Biochemist: The target is the peptidase M12A domain of nas-36, a zinc metalloproteinase from Haemonchus contortus, and the binder is a 93-residue minibinder.

Target sequence: SFDASPESKWPTTAPIKYRFHESIDFYAVSNIIKAIRYWENVTCLEFENSPDVADNEDFIEFFQGQGCYSMIGRNGGRQGVSIGENCVKAGVIEHEIGHAIGMWHEQSRPDAQSYIKVESDFILPSYVSDFLQRDKDIDTLGLPYDLGSVMHYGSTAFSVDQSSKTLITRDPLYQSTIGQRETLSFLDIETINKAYCS

Starting binder: MTEIEKIKEYVSKQVKKYSKKAGKESDEAKEKLFNAAMEIMKEVKEIGYNEVTVEDIRSFVAKHKGKYNLDTLDMALLLAIVLDVVEEIRKEQ

Computed backbone of the complex, before any changes:
């Protein structure tokens, strides 16, 4: 799903600039580049490594933080994407780049309750708000809910015991496949193509 | 085409692909990546194209840092280049 704010989109008149913070090792850099190329291959987006980019320009800085995370969409100025040691996997990096270019978690869609049931009793208390739907923040672009999205939480996301399910799919055929981090789904690609490439 | 000529073709292709918009597009930068990749491919061949691991190739890249004056970006591109060349070879077998 995509951010509803027009100013969260990166301009398409020039490549999206990025650079690598010194904290990130060459193995992570290699995998980040592969993820960027994949997004470029399947969308109209272009990215450019700009190590000398000025601090007053809009750009993504990849760094090694604690875990994997990104802000959603273009925030103005430098914005970090954290790729920690346990995050150096294709689908995980594609997920974080997806955030940086404007994608929300799929279960944050306003229609999510038609497809999944949130099991609040099994969610770690400090993360319960992360399962709330984001009606005003999300534009579905007229696309169907994607249980296979690289942006979808898995069955035990933020579970109190790592095994109790926090998300139950209403169609049981999807219960074991939500939370996949292998690669972008077709609808992940379509989301960005509809948002940026009309 | 000889095995060596085929490897040169694959390496050239991947150097061109990965250097684009990466800040390593000069002829000097591409030649450095090509020469380092070709040397690593000799080490890969010694292990065997189907037996070599990502960790082996990562180690080979790190080993050549000083000889080729590789910065972090050079090493990252070199790793990607060599891994894709190995994948191409595996597909042809």
């Amino acid at each position: 799903s995509f951010d509803a704010s027009p100013e969260s989109k990166w301009p398409t008149t020039a490549p999206i600039k990025y650079r690598f913070h010194e904290s990130i090792d060459f193995y992570a850099v290699s995998n980040i580049i592969k993820a960027i190329r994949y997004w470029e291959n399947v969308t109209c987006l272009e990215f450019e490594n700009s190590p000398d980019v000025a601090d007053n320009e809009d750009f993504i800085e990849f760094f090694q933080g604690q875990g994997c995370y990104s802000m959603i969409g273009r925030n103005g100025g430098r914005q970090g994407v954290s790729i920690g040691e346990n995050c150096v996997k294709a689908g995980v990096i594609e997920h974080e780049i997806g955030h940086a270019i404007g994608m929300w978690h799929e279960q944050s869609r306003p229609d999510a309750q038609s497809y999944i049931k949130v099991e609040s009793d099994f969610i770690l208390p400090s993360y319960v708000s992360d399962f709330l739907q984001r009606d005003k923040d999300i534009d579905t672009l007229g696309l169907p809910y994607d249980l296979g999205s690289v942006m979808h939480y898995g069955s035990t996301a933020f579970s109190v015991d790592q095994s109790s399910k926090t998300l139950i799919t209403r169609d049981p055929l999807y219960q074991s496949t939500i939370g996949q981090r292998e690669t972008l789904s077709f609808l992940d690609i379509e989301t960005i193509n509809k948002a940026y490439c009309s | 085409m000889t095995e060596i000529e085929k490897i040169k073709e694959y390496v050239s292709k991947q150097v061109k692909k990965y250097s684009k918009k990466a800040g390593k597009e000069s002829d000097e930068a591409k030649e450095k990546l090509f020469n380092a990749a070709m040397e690593i491919m000799k080490e890969v061949k010694e292990i065997g194209y189907n037996e070599v691991t990502v960790e082996d190739i990562r180690s080979f890249v790190a080993k050549h840092k000083g000889k080729y004056n590789l910065d972090t970006l050079d090493m990252a591109l070199l790793l990607a280049i060599v891994l894709d060349v190995v994948e191409e070879i595996r597909k042809e077998q």

Where do they meet?

Structural biologist: Mainly along a target helix bearing F26, Y27, V29, S30, I33, K34, R37 and E40, beside a strand that includes E46 and N49. The structures and all effects on binding are computational predictions, not measurements. Each variant makes swaps in the template, the best binder so far, and is compared with it.

Biochemist: Would G66L likely compromise the binder's hold on the target?

Structural biologist: Yes, the predicted hold is probably weaker. Neither residue at this helix 3 position keeps contact with the target. Elsewhere, binder L77 gains contact with target I33, while binder K21 loses its salt bridge to target E40. Any effect seems indirect.

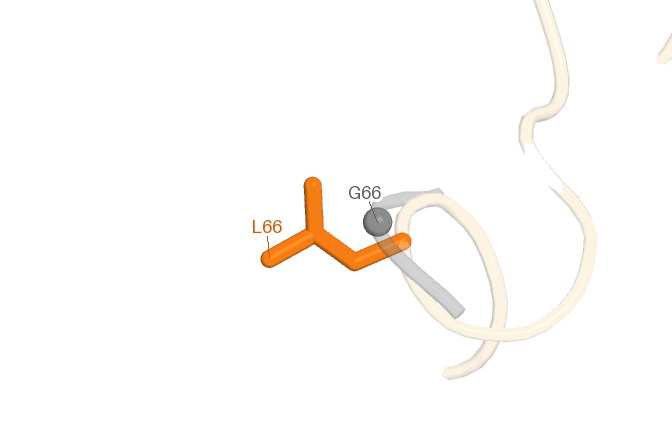
G66L, with the old residue gray and the new one orange; target residues, blue in close-ups, are too distant to appear. Throughout, dashed lines are the polar contacts of just the one model drawn; the description keeps to bonds found in a majority of the models.

Biochemist: Is the A80D variant predicted to bind more tightly than the template?

Structural biologist: No, far less tightly. Binder A80, in helix 4, rests against target K34 and makes a backbone hydrogen bond to target S30. With aspartate, no reliable pose emerges. Partly burying a carboxylate may cost more than the nearby lysine repays.

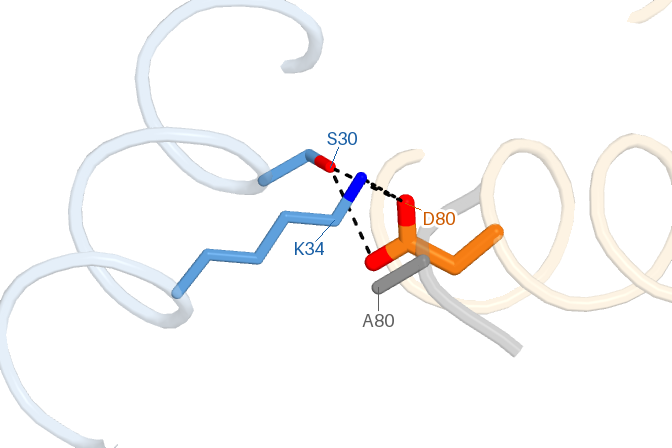
A80D beside target S30 and K34.

Biochemist: True or false: K21M+R58M would boost predicted affinity.

Structural biologist: False; computed affinity falls sharply. In helix 1, binder K21 forms salt bridges with target E40 and E46 and touches target E48 and N49. Methionine instead lies against target I33 and R37, and neighbouring backbone hydrogen bonds to the target disappear. Binder position 58, in helix 3, still meets target Y27. The contacts change mostly around helix 1, but either swap could be responsible.

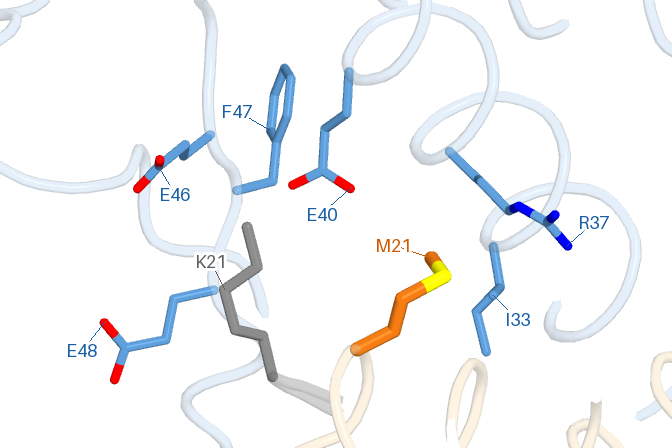
K21M with target I33, R37, E40 and E46.

Biochemist: Does A22H+D84Q retain less predicted affinity than the template?

Structural biologist: Yes, it is expected to retain less. Binder A22, in helix 1, makes a backbone hydrogen bond to target N49, and binder D84, in helix 4, forms a salt bridge with target K34. The variant sits differently, with neither replacement steadily engaged. Added bulk or lost charge could explain it.

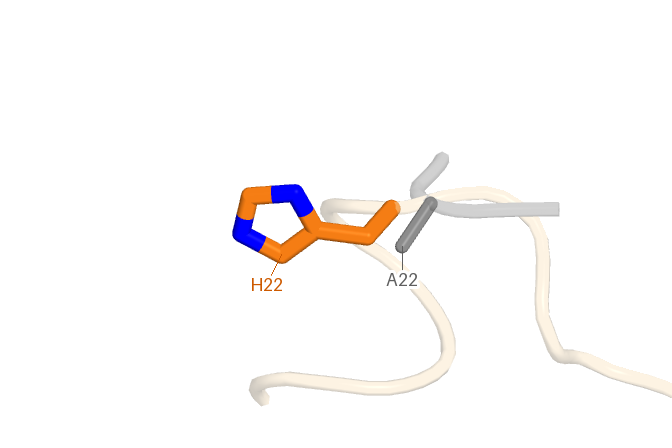
Close-up of the binder's A22H swap.

Biochemist: Would Y18Q+L73I be expected to loosen the hold?

Structural biologist: Yes, the modelled hold is much weaker. Binder Y18, in helix 1, lies against target I33 and K34. Glutamine hydrogen-bonds to target R37 but gives up that packing. In helix 4, binder L73 only grazes the target, whereas isoleucine reaches target F20. Backbone bonds to target N49 also disappear. Losing the ring's broad surface may matter, though the pair doesn't isolate it.

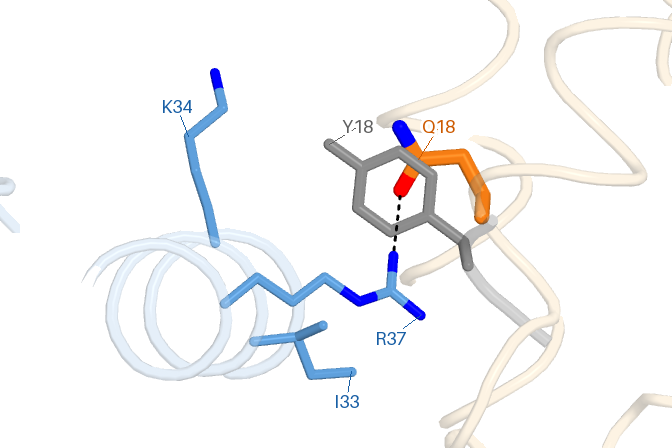
Y18Q with target I33, K34 and R37.

Biochemist: Does K20Y+T72N+L79V bind more tightly in the predictions?

Structural biologist: No, predicted binding is far weaker. Binder K20, in helix 1, bonds through its backbone to target R37. In helix 4, binder T72 and L79 both touch target F26, and the leucine also meets target Y27 and S30. The pose changes and all three positions disengage, perhaps because a more polar asparagine and a shorter valine cover those rings poorly.

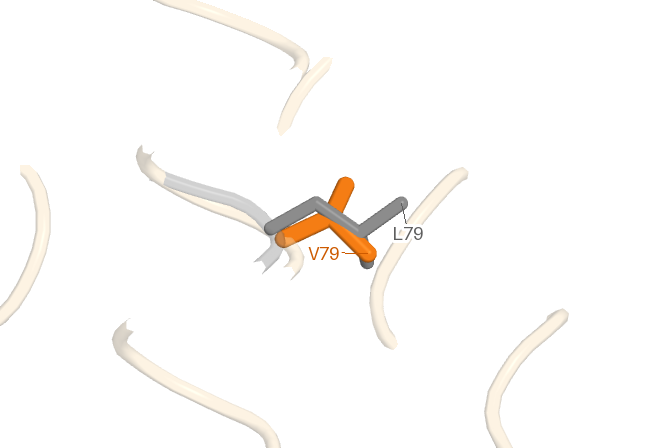
Close-up of the binder's L79V swap.

Biochemist: True or false: A62Y would raise computed affinity.

Structural biologist: False; predicted affinity stays about level, so the template is unchanged. Binder A62, in helix 3, has no lasting target contact, and tyrosine only brushes target F26, apparently too lightly to matter.

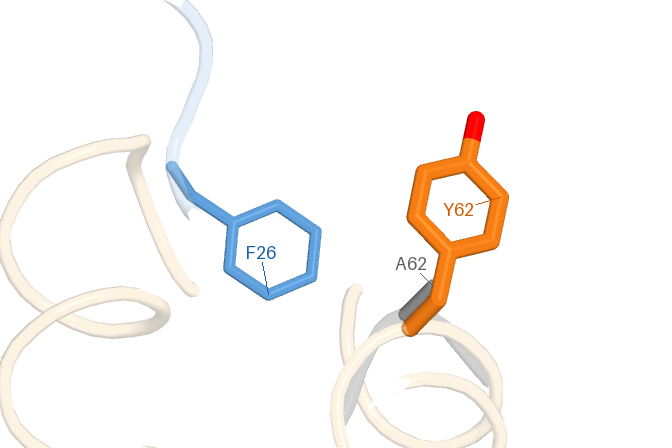
A62Y near target F26.

Biochemist: Is Y18W expected to retain less affinity than the template?

Structural biologist: Yes, far less. The binder's tyrosine fits against target I33 and K34, with a backbone hydrogen bond to target R37. With tryptophan, the binder cannot be placed with confidence. Being aromatic is evidently not enough, and the larger ring system may not fit.

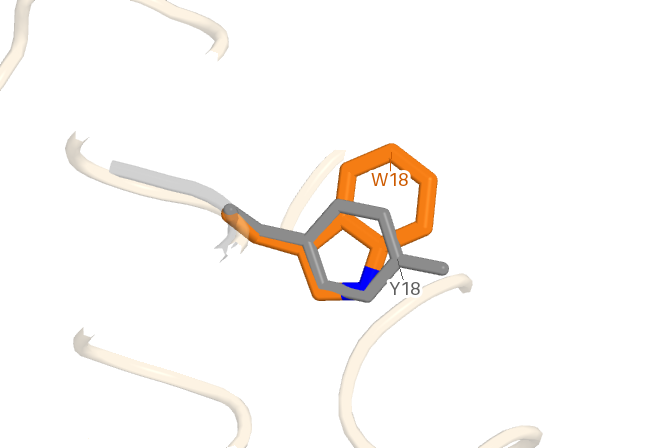
Close-up of the binder's Y18W swap.

Biochemist: Would K21M+A80L+D84W likely compromise the hold?

Structural biologist: Yes, the predicted hold probably weakens. Binder M21 again trades salt bridges for contact with target I33 and R37, and binder W84 loses the bridge to target K34. Binder L80 spreads across target S30, I33 and K34, and binder A62 now meets target F26. However, binder Y18 leaves target I33, and backbone bonds to target R37 vanish. The losses may outweigh the new packing.

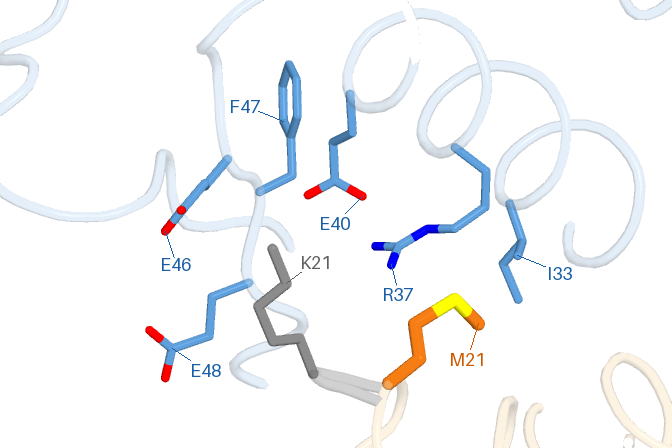
K21M among target I33, R37, E40 and E46.

Biochemist: Is T72W+L77V modelled as binding more tightly?

Structural biologist: No, far less tightly, with no dependable pose. Both positions lie in helix 4, where binder T72 meets target F26 and binder L77 skims target I33. Tryptophan may crowd the phenylalanine, or valine, a poorer helix former, may unsettle the helix.

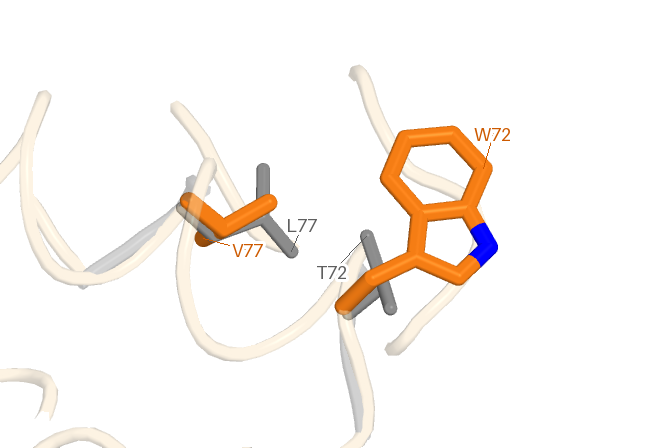
Close-up of T72W+L77V in the binder.

Biochemist: True or false: K21F+L79Y+A80N would boost predicted affinity.

Structural biologist: False; computed affinity drops steeply. The swaps remove the charge of binder K21, enlarge binder L79 beside target F26 and Y27, and put a polar amide near target S30 and K34. Without a trustworthy pose, the contacts cannot say which matters most.

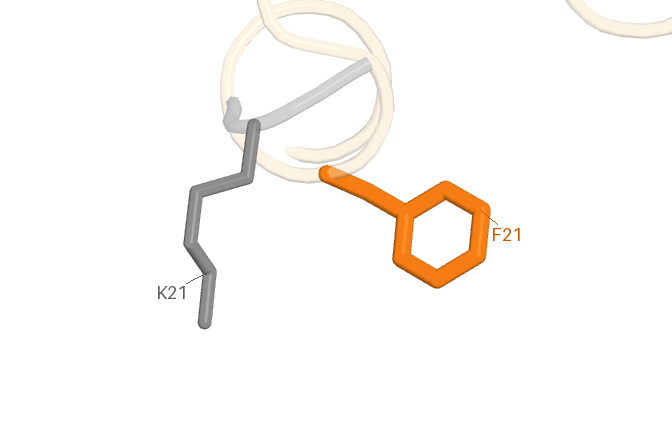
Close-up of the binder's K21F swap.

Biochemist: Does R58N+T72Y+L73T retain less modelled affinity?

Structural biologist: Yes, much less is predicted. In the template, binder R58 and T72 lean on target Y27 and F26 respectively, while binder L73 lightly touches target V29, I33 and N49. The variant docks differently, and none of the replacements holds a contact. Disturbed packing around the target's rings is a plausible cause.

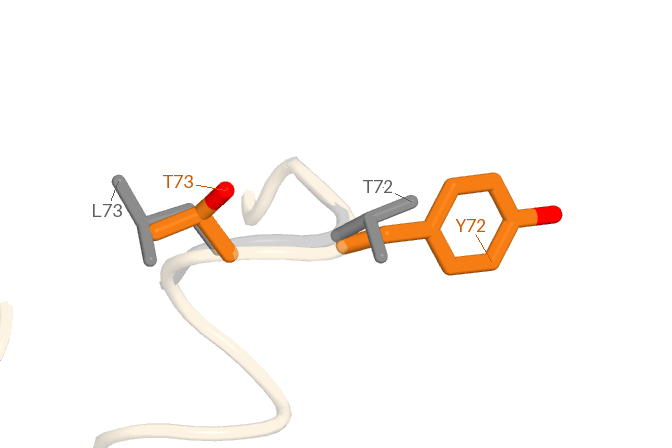
Close-up of T72Y+L73T in the binder.

Biochemist: Would R58W+M75I+A76V be expected to compromise the hold?

Structural biologist: Yes, the computed hold weakens. Binder R58 meets target Y27, and in helix 4, binder M75 meets target F26 while binder A76 nestles among target F26, V29 and S30. All three positions lose contact in an altered pose. That close fit may leave little room for bulkier or branched side chains.

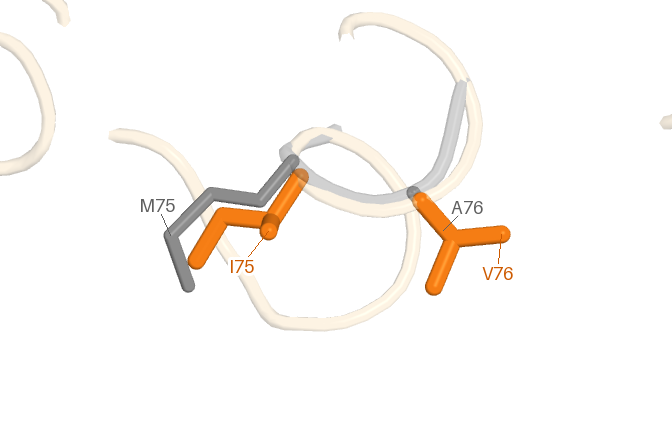
Close-up of M75I+A76V in the binder.

Biochemist: Is K21Q+R58K+A80L predicted to bind more tightly than the template?

Structural biologist: Yes, more tightly, and it becomes the template. Binder Q21 gives up the lysine's salt bridges to lie against target R37 and hydrogen-bond with it. Binder K58 keeps contact with target Y27, and binder L80 covers target S30, I33 and K34. Some backbone hydrogen bonds go, and binder K17 approaches target R37 despite their like charges. A neutral amide suits arginine and leucine suits isoleucine, but no swap earns sole credit: A80L also appears in a variant that probably fares worse.

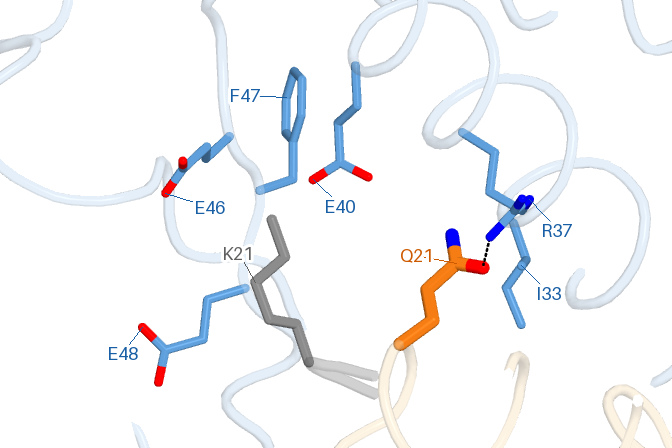
K21Q with target I33, R37, E40 and E46.

Biochemist: True or false: Q21E+A22Y+A76L would increase computed affinity.

Structural biologist: False; predicted affinity goes far down. Binder Q21 engages target R37, binder A22 bonds to target N49, and binder A76 tucks against target F26, V29 and S30. The pose shifts and all those contacts go. Glutamate could in principle pair with arginine, but the bulk replacing either alanine may prevent a close approach.

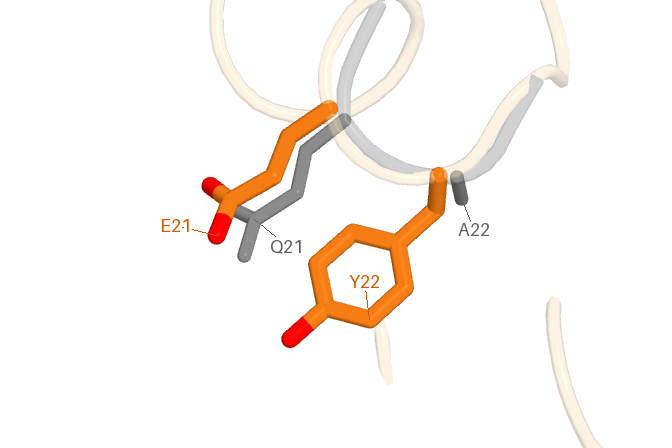
Close-up of Q21E+A22Y in the binder.

Biochemist: Does A22M+A62E retain less predicted affinity than the template?

Structural biologist: No, it is expected to hold slightly more, and both swaps carry forward. Binder M22 exchanges a backbone hydrogen bond to target N49 for packing against target I33 and N49. Binder E62 reaches target F26, which the template's alanine does not steadily touch. Either longer side chain may add a little buried surface.

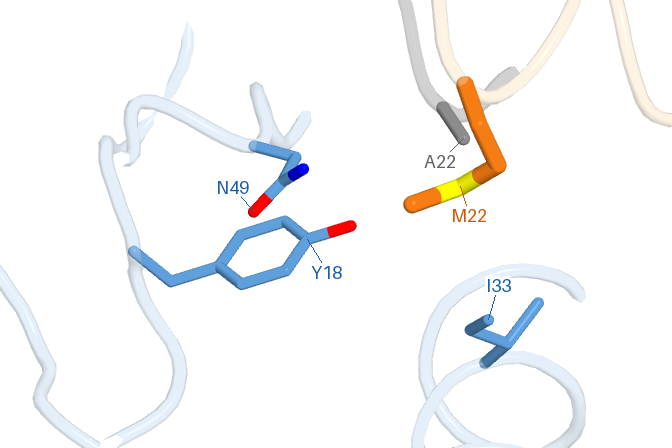
A22M with target Y18, I33 and N49.

Biochemist: Would K24G likely compromise the hold?

Structural biologist: Unlikely; the predicted hold tightens, and the swap joins the template. Neither residue at this loop position has sustained target contact. However, binder Y18 settles against target I33 and R37, and binder K17 gains a backbone hydrogen bond to target R37, while binder M22 loses its packing. Glycine may permit a loop shape that seats helix 1 better.

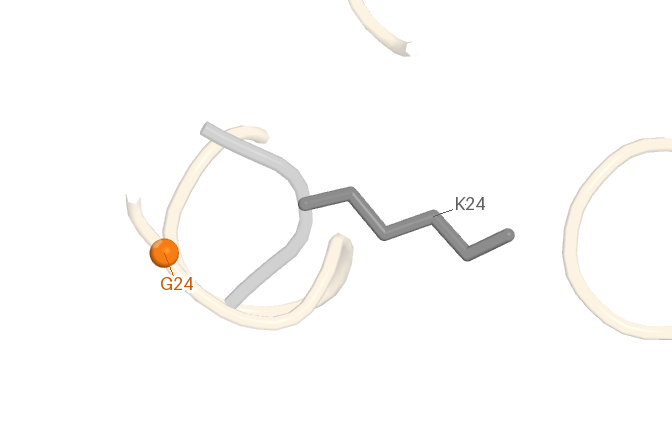
Close-up of the binder's K24G swap.

Biochemist: Which design comes out best overall?

Structural biologist: The one carrying K21Q+A22M+K24G+R58K+A62E+A80L. It is predicted to bind far better than the starting binder, with a confidently modelled interface.

Final sequence: MTEIEKIKEYVSKQVKKYSKQMGGESDEAKEKLFNAAMEIMKEVKEIGYNEVTVEDIKSFVEKHKGKYNLDTLDMALLLLIVLDVVEEIRKEQ

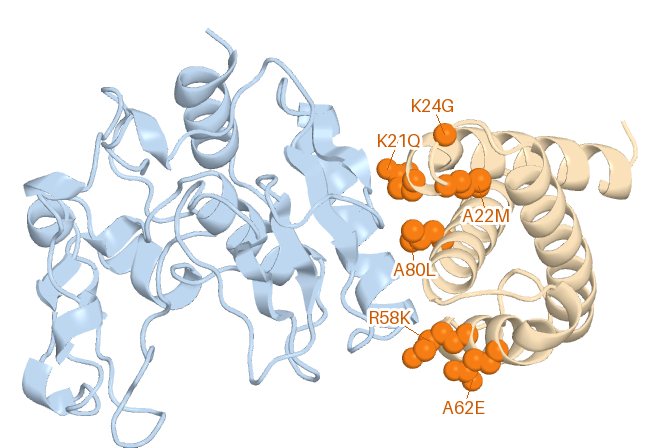
The whole final complex, with the target pale blue, the binder pale orange and side chains that differ from the start as orange spheres.

Biochemist: So what does this target want from a binder?

Structural biologist: The predictions favor close packing around target F26 and Y27, supplied by binder K58, V61 and E62 in helix 3 and T72, M75, A76 and L79 in helix 4. That appears to call for nonpolar surface, including the carbon stems of charged side chains, with a small residue at binder position 76.

Further along, target I33 is covered by the binder's Y18, Q21, L77 and L80: a tyrosine ring, a neutral amide and two leucines. Target R37 hydrogen-bonds with binder Q21 and the backbone of binder K17, while binder K20 offers a positive charge to target E40. The original salt bridges from binder position 21 are dispensable in this combination, and glycine is favored at binder loop position 24.

The predictions argue against aspartate at binder position 80 and tryptophan at 18. Variants that replace binder T72, A76, L79 or D84 also fare worse or probably worse, though always alongside other swaps, so those warnings are less certain.